Side-chain replacements in a minibinder against a halobacterial output domain-containing protein

The target was a halobacterial output domain-containing protein from Halobacteria.

Target sequence, possibly a single domain of the protein: MSELQVDLRAAFEDEGYDVDDVTVNRDQVRIVLLAEGESASDLEAVTYGVVDEDDVLTMNVTTESVDGQGLSTVVTFRHRG

Starting binder sequence: ELIVLYDKDTDTYYFIFRDEDGRIYIIIYRNDPKRRRIYITIITIYRDENGRLRIINQWIRINLLQ

Co-folded model of the target and the binder:
């Protein structure tokens, strides 16, 4: 498990999120949260506590809900360095 | 059919359409050239095969490095 994987999981868990998975593949990072209705800005803030915002090239926050019930949130980003 | 709306106060485009499977897409596009960023929100709304309403919300930030 990479140092980045460990740091990201710890950061999200410290904020109270239920982290299902953290994957780092080259410059691609994927974080799966078992969480509902999360604010993209709150998730960004947690991420930027671990990686420099200027090193984040593309960020995607995806949520899915069924009948108004949030099922999951996935944060993905590419980074340099 | 495609609906296009523009909000000049926020320099934001809204695209609303339905695909051939009946899924509704709302795409919100904002270009911030001063910060060299593009923000895109894609909302997909559809009923699954069990009749449940599913909403997928994608928020995307793209940093333009130049």
């Amino acid at each position: 498990m990479s140092e980045l994987q460990v740091d990201l999981r710890a950061a999200f868990e410290d904020e109270g999120y239920d982290v299902d998975d953290v994957t780092v593949n080259r410059d691609q990072v994927r974080i799966v949260l078992l969480a509902e209705g999360e604010s993209a800005s709150d998730l960004e803030a947690v991420t930027y506590g671990v990686v420099d915002e200027d090193d984040v090239l593309t960020m995607n926050v995806t949520t899915e809900s069924v009948d108004g019930q949030g099922l999951s949130t996935v944060v993905t980003f590419r980074h340099r360095g | 059919e495609l609906i296009v709306l523009y909000d000049k106060d926020t320099d934001t485009y809204y695209f609303i359409f339905r695909d051939e499977d009946g899924r509704i897409y709302i795409i919100i596009y904002r270009n911030d050239p001063k910060r060299r960023r593009i923000y895109i929100t894609i909302i997909t709304i559809y009923r699954d095969e069990n009749g449940r309403l599913r909403i997928i919300n994608q928020w995307i930030r793209i940093n333009l490095l130049q």

All structures and binding outcomes described here were computed, and none was measured.

1. The starting binder served as the first template, the best design so far, and received N to M at position 57 and Q to W at position 58. Computed binding went down sharply. Both positions lay in the binder's fifth strand, which paired with a target strand. M57 kept the backbone hydrogen bond to target T63, while W58 traded glutamine's packing against target T62 for a hydrogen bond to target N60. The bulky indole may have fitted poorly, though neither replacement was tested alone.

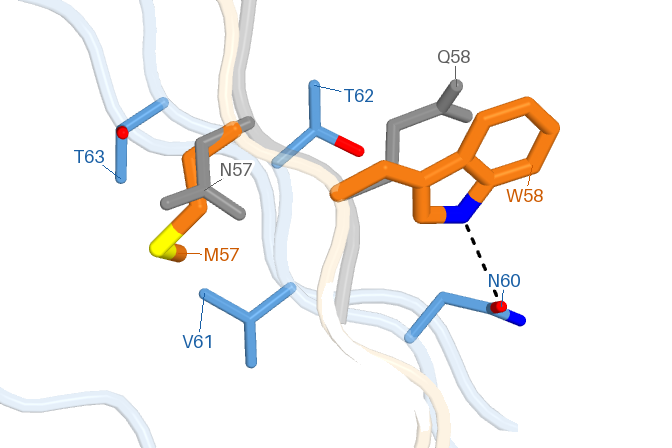
N to M at position 57 and Q to W at position 58, with old side chains gray, new ones orange, and target N60, T62 and T63 blue. Only one of the repeated predictions is pictured each time, with dashes for its possible hydrogen bonds; the text counts only contacts that most of the models share.

2. With Y to W at position 13 and N to T at position 57, the design came out ahead in the prediction and became the template. Neither residue at 13 had a lasting target contact, and T57 retained the backbone bond to target T63. Binder W59 shifted from target E44 and M59 toward T63, and binder R61 lost its salt bridge to target E44. These contacts did not readily explain the gain, although threonine's preference for strands may have helped.

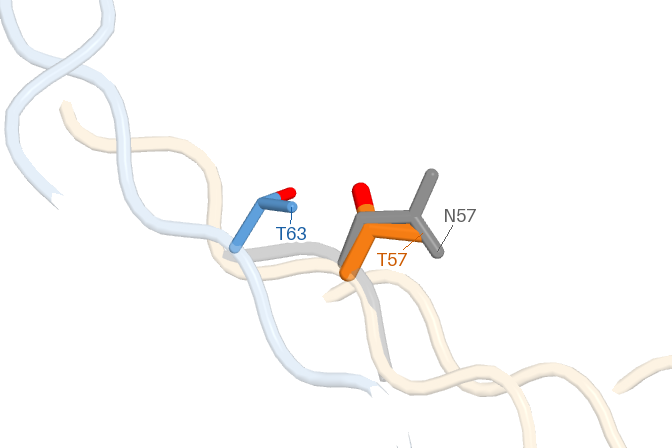
N to T at position 57, beside target T63.

3. The calculation strongly disfavored R to F at position 54 combined with Q to H at position 58. F54 still lay against target V66 but could not reproduce arginine's salt bridge to target E64, and binder I56 also lost contact with that glutamate. H58 kept the packing on target T62 and added a hydrogen bond to it, so the losses around E64 seemed the likelier cause.

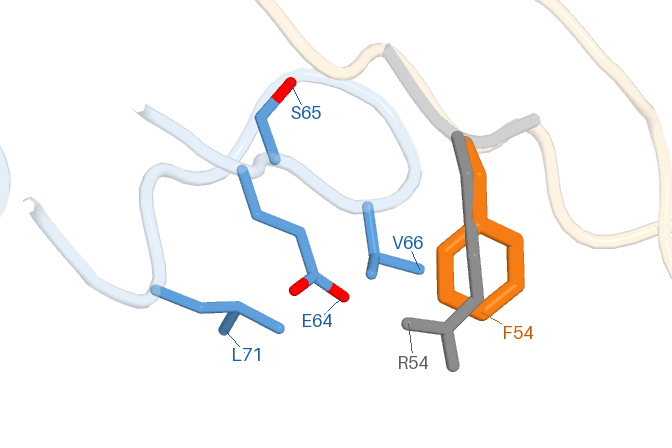
R to F at position 54, with target E64, S65 and V66.

4. R to H at position 52 and R to S at position 54 gave what was expected to be a weaker binder. H52 preserved the packing against target V66 and D67 and gained a hydrogen bond to D67. The short S54 only grazed target E64 and V66, suggesting that arginine's reach and charge had been useful there.

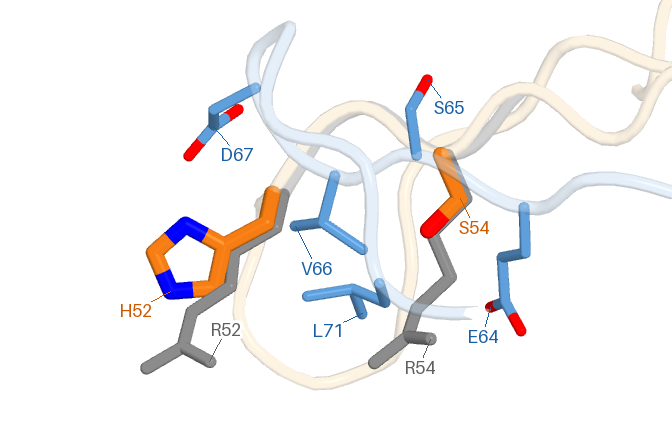
R to H at position 52 and R to S at position 54, near target E64, V66 and D67.

5. The predicted effect of I to F at position 60 and I to T at position 62 was negative. Phenylalanine rested on target N60 as isoleucine had, and binder position 62 remained at the fringe of target T58. Binder W59 moved from target T63 toward M59 and N60, but no contact change clearly accounted for the decline.

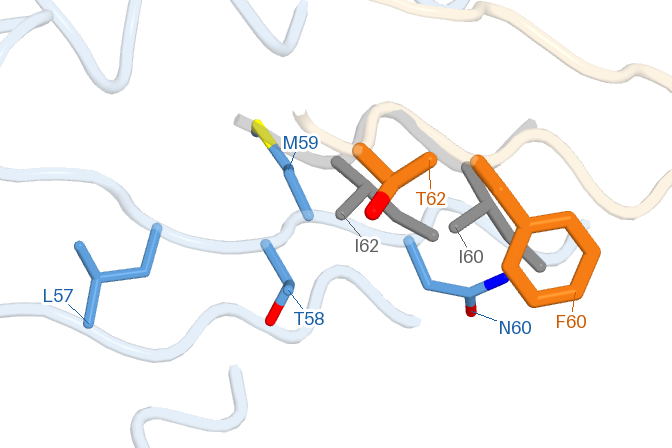
I to F at position 60 and I to T at position 62, opposite target L57 through N60.

6. A design carrying Q to L at position 58 and R to Y at position 61 came out far behind in the prediction. L58 largely withdrew from target T62. Y61 kept hydrogen bonds to target Y48 and the M59 backbone and packed against target E44 and M59, but gave up arginine's salt bridge to target E53. Either loss, or the rigid ring itself, could have contributed.

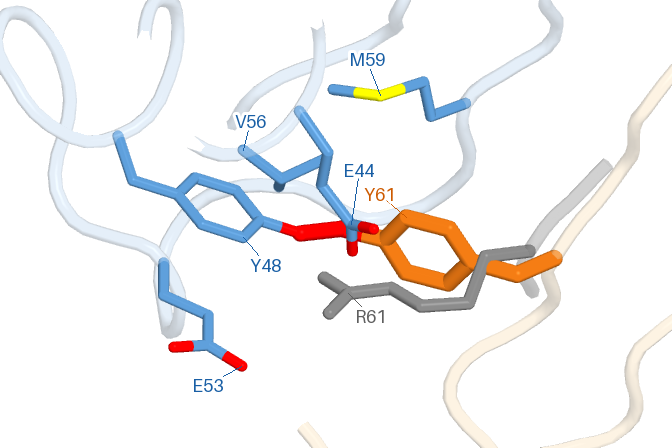
R to Y at position 61, among target E44, Y48, E53 and M59.

7. After L to K at position 53 and I to S at position 56, computed binding fell steeply. K53 made the same backbone hydrogen bonds to target D67 as leucine, whereas S56 lost most of isoleucine's packing against target E64. Removing hydrophobic side chains may also have made the binder's strand less stable.

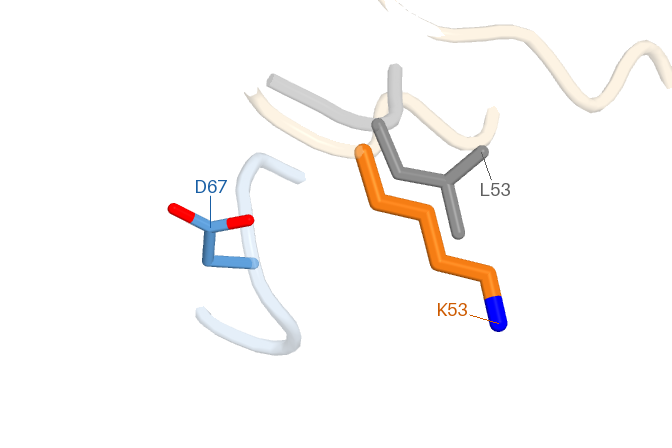
L to K at position 53, next to target D67.

8. I to N at position 55 and N to W at position 63 had a large negative predicted effect. N55 stayed paired with target S65. Binder N63 had hydrogen-bonded to the backbone of target V56 and L57, while W63 merely packed against these residues and T58. Binder R61 also switched its salt bridge from target E53 to E44. Added surface was possibly a poor substitute for the bonds fastening this end of the strand.

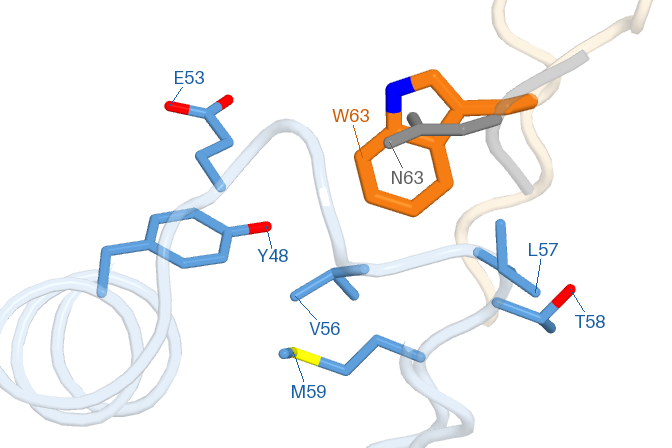
N to W at position 63, with target V56, L57 and T58.

9. The design with L to F at position 53 and I to A at position 60 was expected to be a much weaker binder. F53 left the backbone bonds to target D67 intact, but A60 scarcely reached target N60. Renewed contacts from binder W59 and R61 to target E44 did not compensate. Losing a strand-favoring isoleucine was one plausible cause, and poor accommodation of the ring at 53 another.

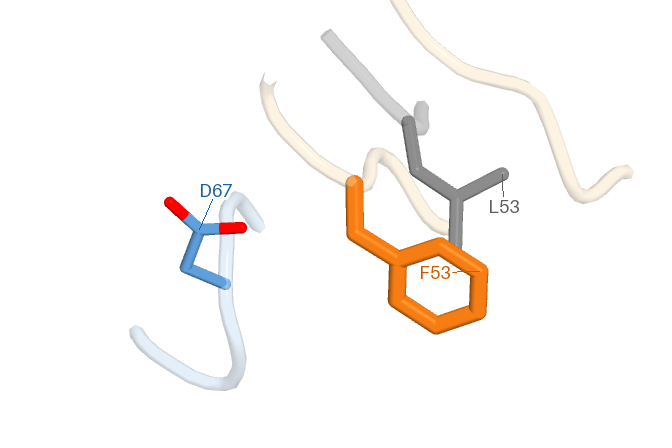
L to F at position 53, beside target D67.

10. Computed binding went down with R to V at position 54 and I to F at position 60. V54 lost the salt bridge to target E64 and most of the contact with V66, and binder I56 slipped off E64. F60 again lay against target N60. All three designs lacking R54 had now fallen behind, consistent with a need for a long cationic side chain, although each carried a second replacement.

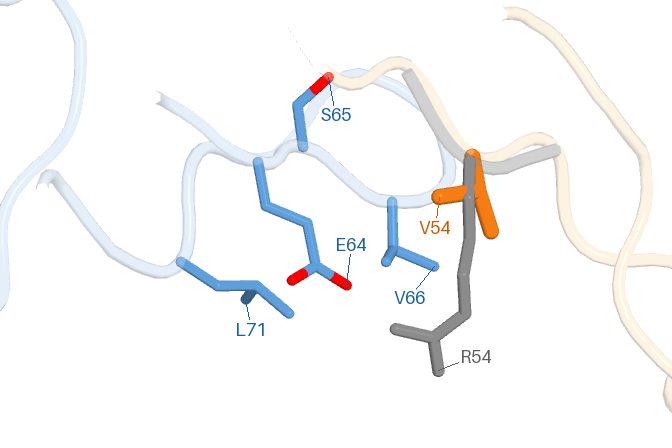
R to V at position 54, facing target E64, S65 and V66.

11. R to H at both position 37 and position 52 left computed binding about unchanged, and the template was retained. In the binder's fourth strand, H37 gave up the salt bridge to target E53. H52 again kept its packing and added a hydrogen bond to target D67. Unless the effects cancelled, both were tolerated, which pointed to S54 as the liability in design 4.

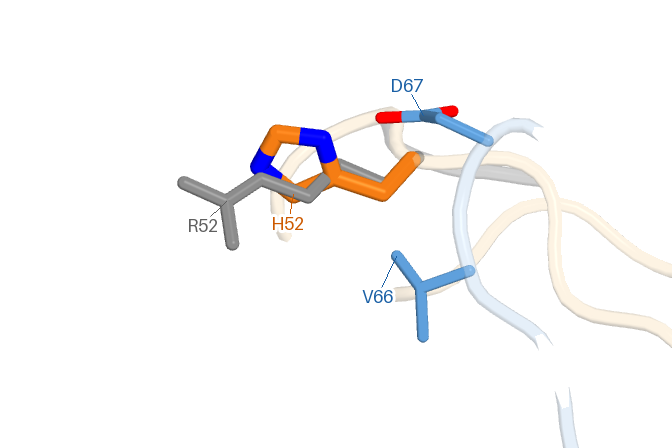
R to H at position 52, alongside target V66 and D67.

12. Q to L at position 58 with I to H at position 62 was disfavored by the calculation. H62 formed a hydrogen bond to target T58, which isoleucine had only brushed. However, L58 again lost close contact with target T62, and binder I60 came away from target N60. The new polar contacts apparently did not repay the looser packing along the strand.

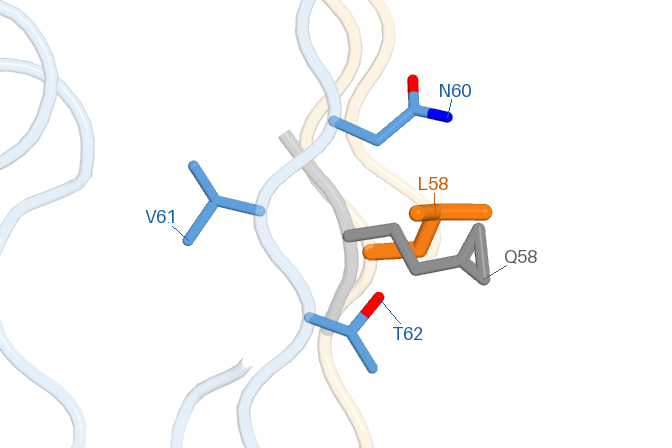
Q to L at position 58, across from target N60, V61 and T62.

13. R to Y at position 61 and I to P at position 62 put the design far behind in the prediction. Y61 packed against target A40, E44 and M59, abandoning arginine's contacts with Y48 and E53. P62 made no persistent contact, binder Q58 and I60 lost their packing, and binder R37 turned from target E53 to E44. Proline, with its constrained backbone and missing amide hydrogen, probably distorted the strand.

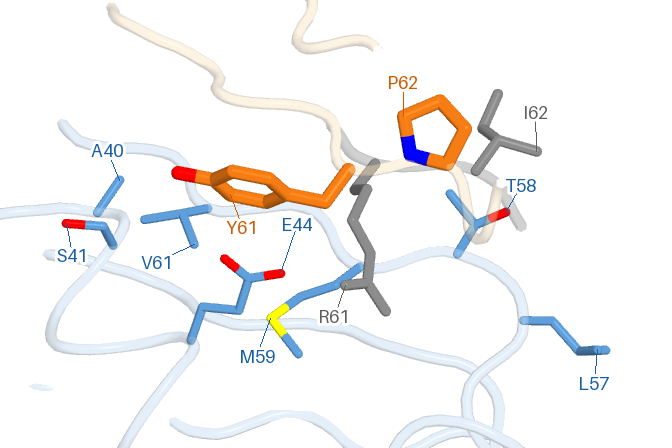
R to Y at position 61 and I to P at position 62, with target A40, E44, T58 and M59.

14. For R to P at position 37 and R to K at position 52, the predicted effect was negative. K52 packed against target V66 and D67 much as arginine had. P37 lost the salt bridge to target E53, and binder I60 left target N60. Since design 11 had tolerated losing that bridge, proline's effect on the fourth strand was a more plausible explanation.

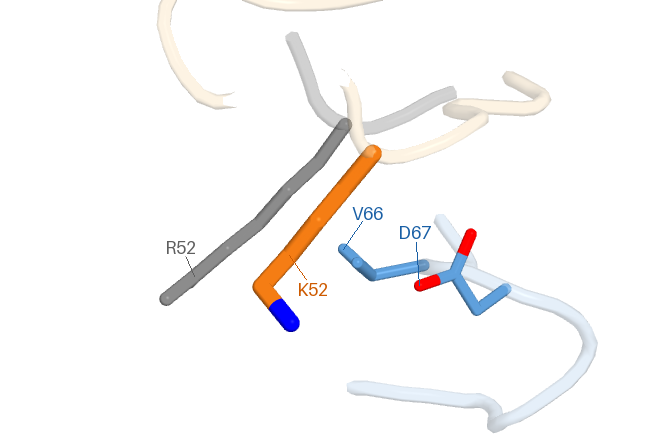
R to K at position 52, near target V66 and D67.

15. W to F at position 59 and I to S at position 60 lowered computed binding. The smaller ring still packed against target A40 and V61 and kept the backbone bond to V61, but touched target E44 instead of T63. S60 replaced packing on target N60 with a hydrogen bond. Reduced nonpolar bulk at either position may have been responsible.

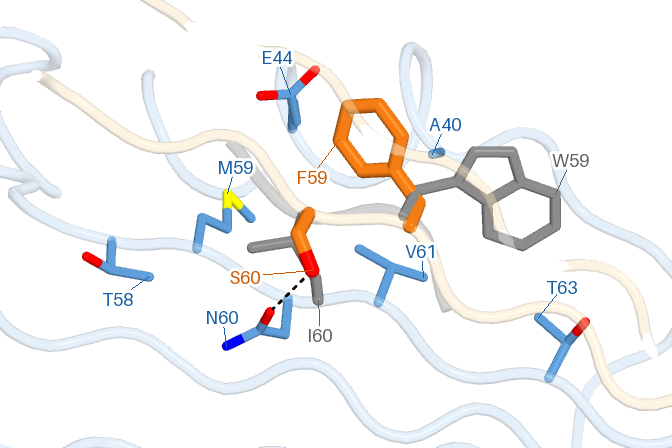
W to F at position 59 and I to S at position 60, with target A40, E44, N60 and V61.

16. A design with R to I at position 37 and Q to N at position 58 came out about level in the prediction and was not carried forward. I37 lost the salt bridge to target E53, again suggesting that it was dispensable in this template. N58 both packed against and hydrogen-bonded to target T62, so a shorter amide appeared adequate beside that threonine.

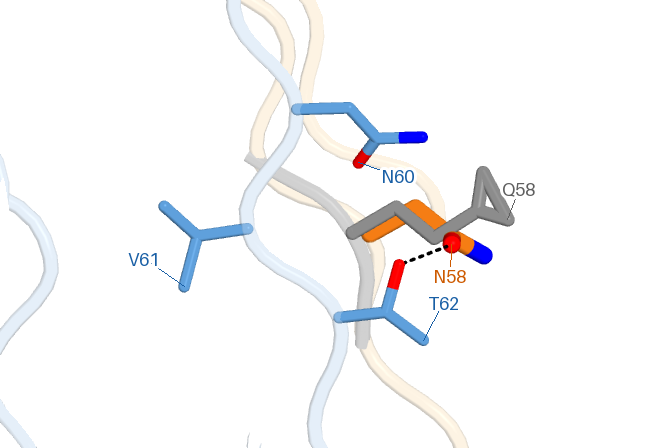
Q to N at position 58, opposite target N60, V61 and T62.

17. R to K at position 37 and I to L at position 56 were expected to yield a weaker binder. K37 preserved the salt bridge to target E53, and L56 packed against target T62 as well as E64. The contacts offered no explanation, though leucine's lower strand preference relative to the beta-branched isoleucine was a possibility.

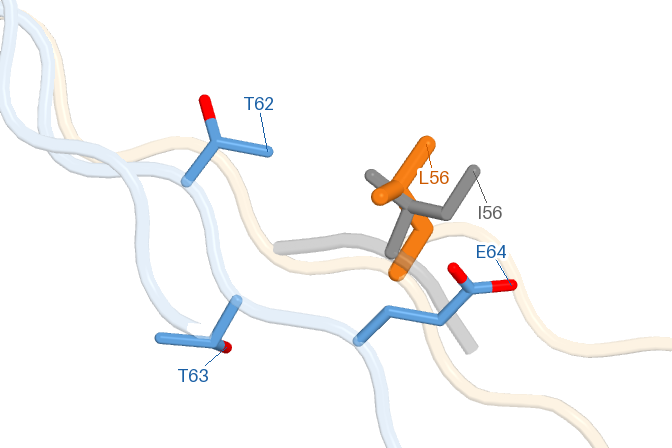
I to L at position 56, beside target T62, T63 and E64.

18. The calculation disfavored R to Y at position 37 together with R to N at position 61. Y37 met target E53 through packing and a hydrogen bond instead of a salt bridge. N61 stayed paired with target M59 and hydrogen-bonded to target E44, but no longer engaged Y48 or E53. Removing both arginines may have left this acidic patch without a countercharge.

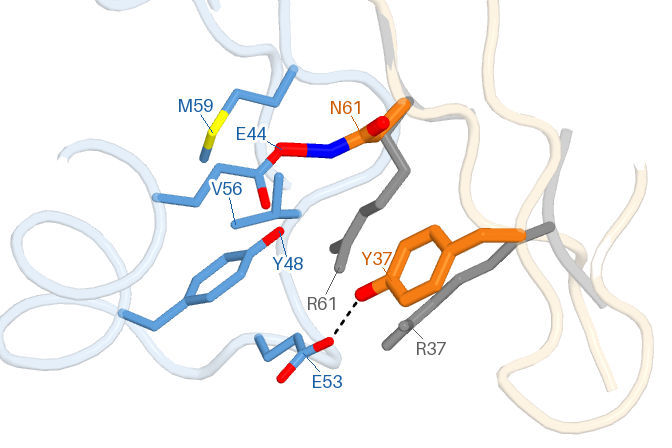
R to Y at position 37 and R to N at position 61, around target E44, Y48 and E53.

19. With L to M at position 2 and R to M at position 61, computed binding went up, and this design became the template. Position 2, in a loop, had no lasting target contact before or after. M61 kept the backbone bond to target M59 and packed against that residue. Other binder arginines took over R61's polar role: R35 formed a salt bridge to target E53, and R37 engaged target E44 and Y48. This division of labor may have outweighed the packing lost at target N60 and T63, although a contribution from M2 could not be excluded.

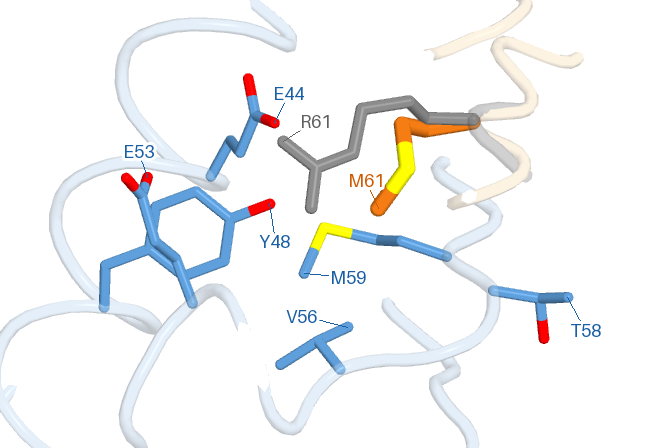
R to M at position 61, among target E44, Y48, E53 and M59.

Design 19 was the best overall and came out far ahead of the starting binder in the prediction, with a confidently modelled interface. It carried L to M at position 2, Y to W at position 13, N to T at position 57 and R to M at position 61.

Final binder sequence: EMIVLYDKDTDTWYFIFRDEDGRIYIIIYRNDPKRRRIYITIITIYRDENGRLRIITQWIMINLLQ

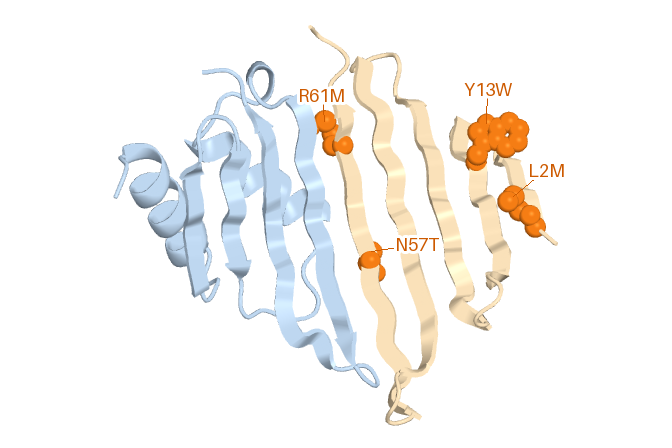
The whole final complex, with the target pale blue, the binder pale orange and side chains that differ from the start as orange spheres.

The predictions favored a binder that extended the target's sheet, with backbone hydrogen bonds from binder positions 53, 55, 57, 59, 61 and 63 to the target stretch running from D67 back to L57. Because replacements came in pairs, individual side-chain preferences remained inferences. They pointed to arginine at 54 for target E64 and V66, isoleucine at 56 and 60, strand-forming threonine at 57, and an amide at 58 against target T62. Tryptophan at 59 suited the surface formed by target A40, E44, M59 and V61, and asparagine at 63 suited the target backbone at V56. At 61, flexible, nonpolar methionine was favored in a setting where binder R35 and R37 could serve target E53 and E44.

The calculation argued against proline in the strands, tryptophan at 58 or 63, leucine at 58, tyrosine at 61, small side chains at 54, 56 or 60, and leaving the acidic patch without a positive partner. Designs that replaced binder L53 or I55 also fell far behind in the prediction, even though their backbone bonds at those positions survived.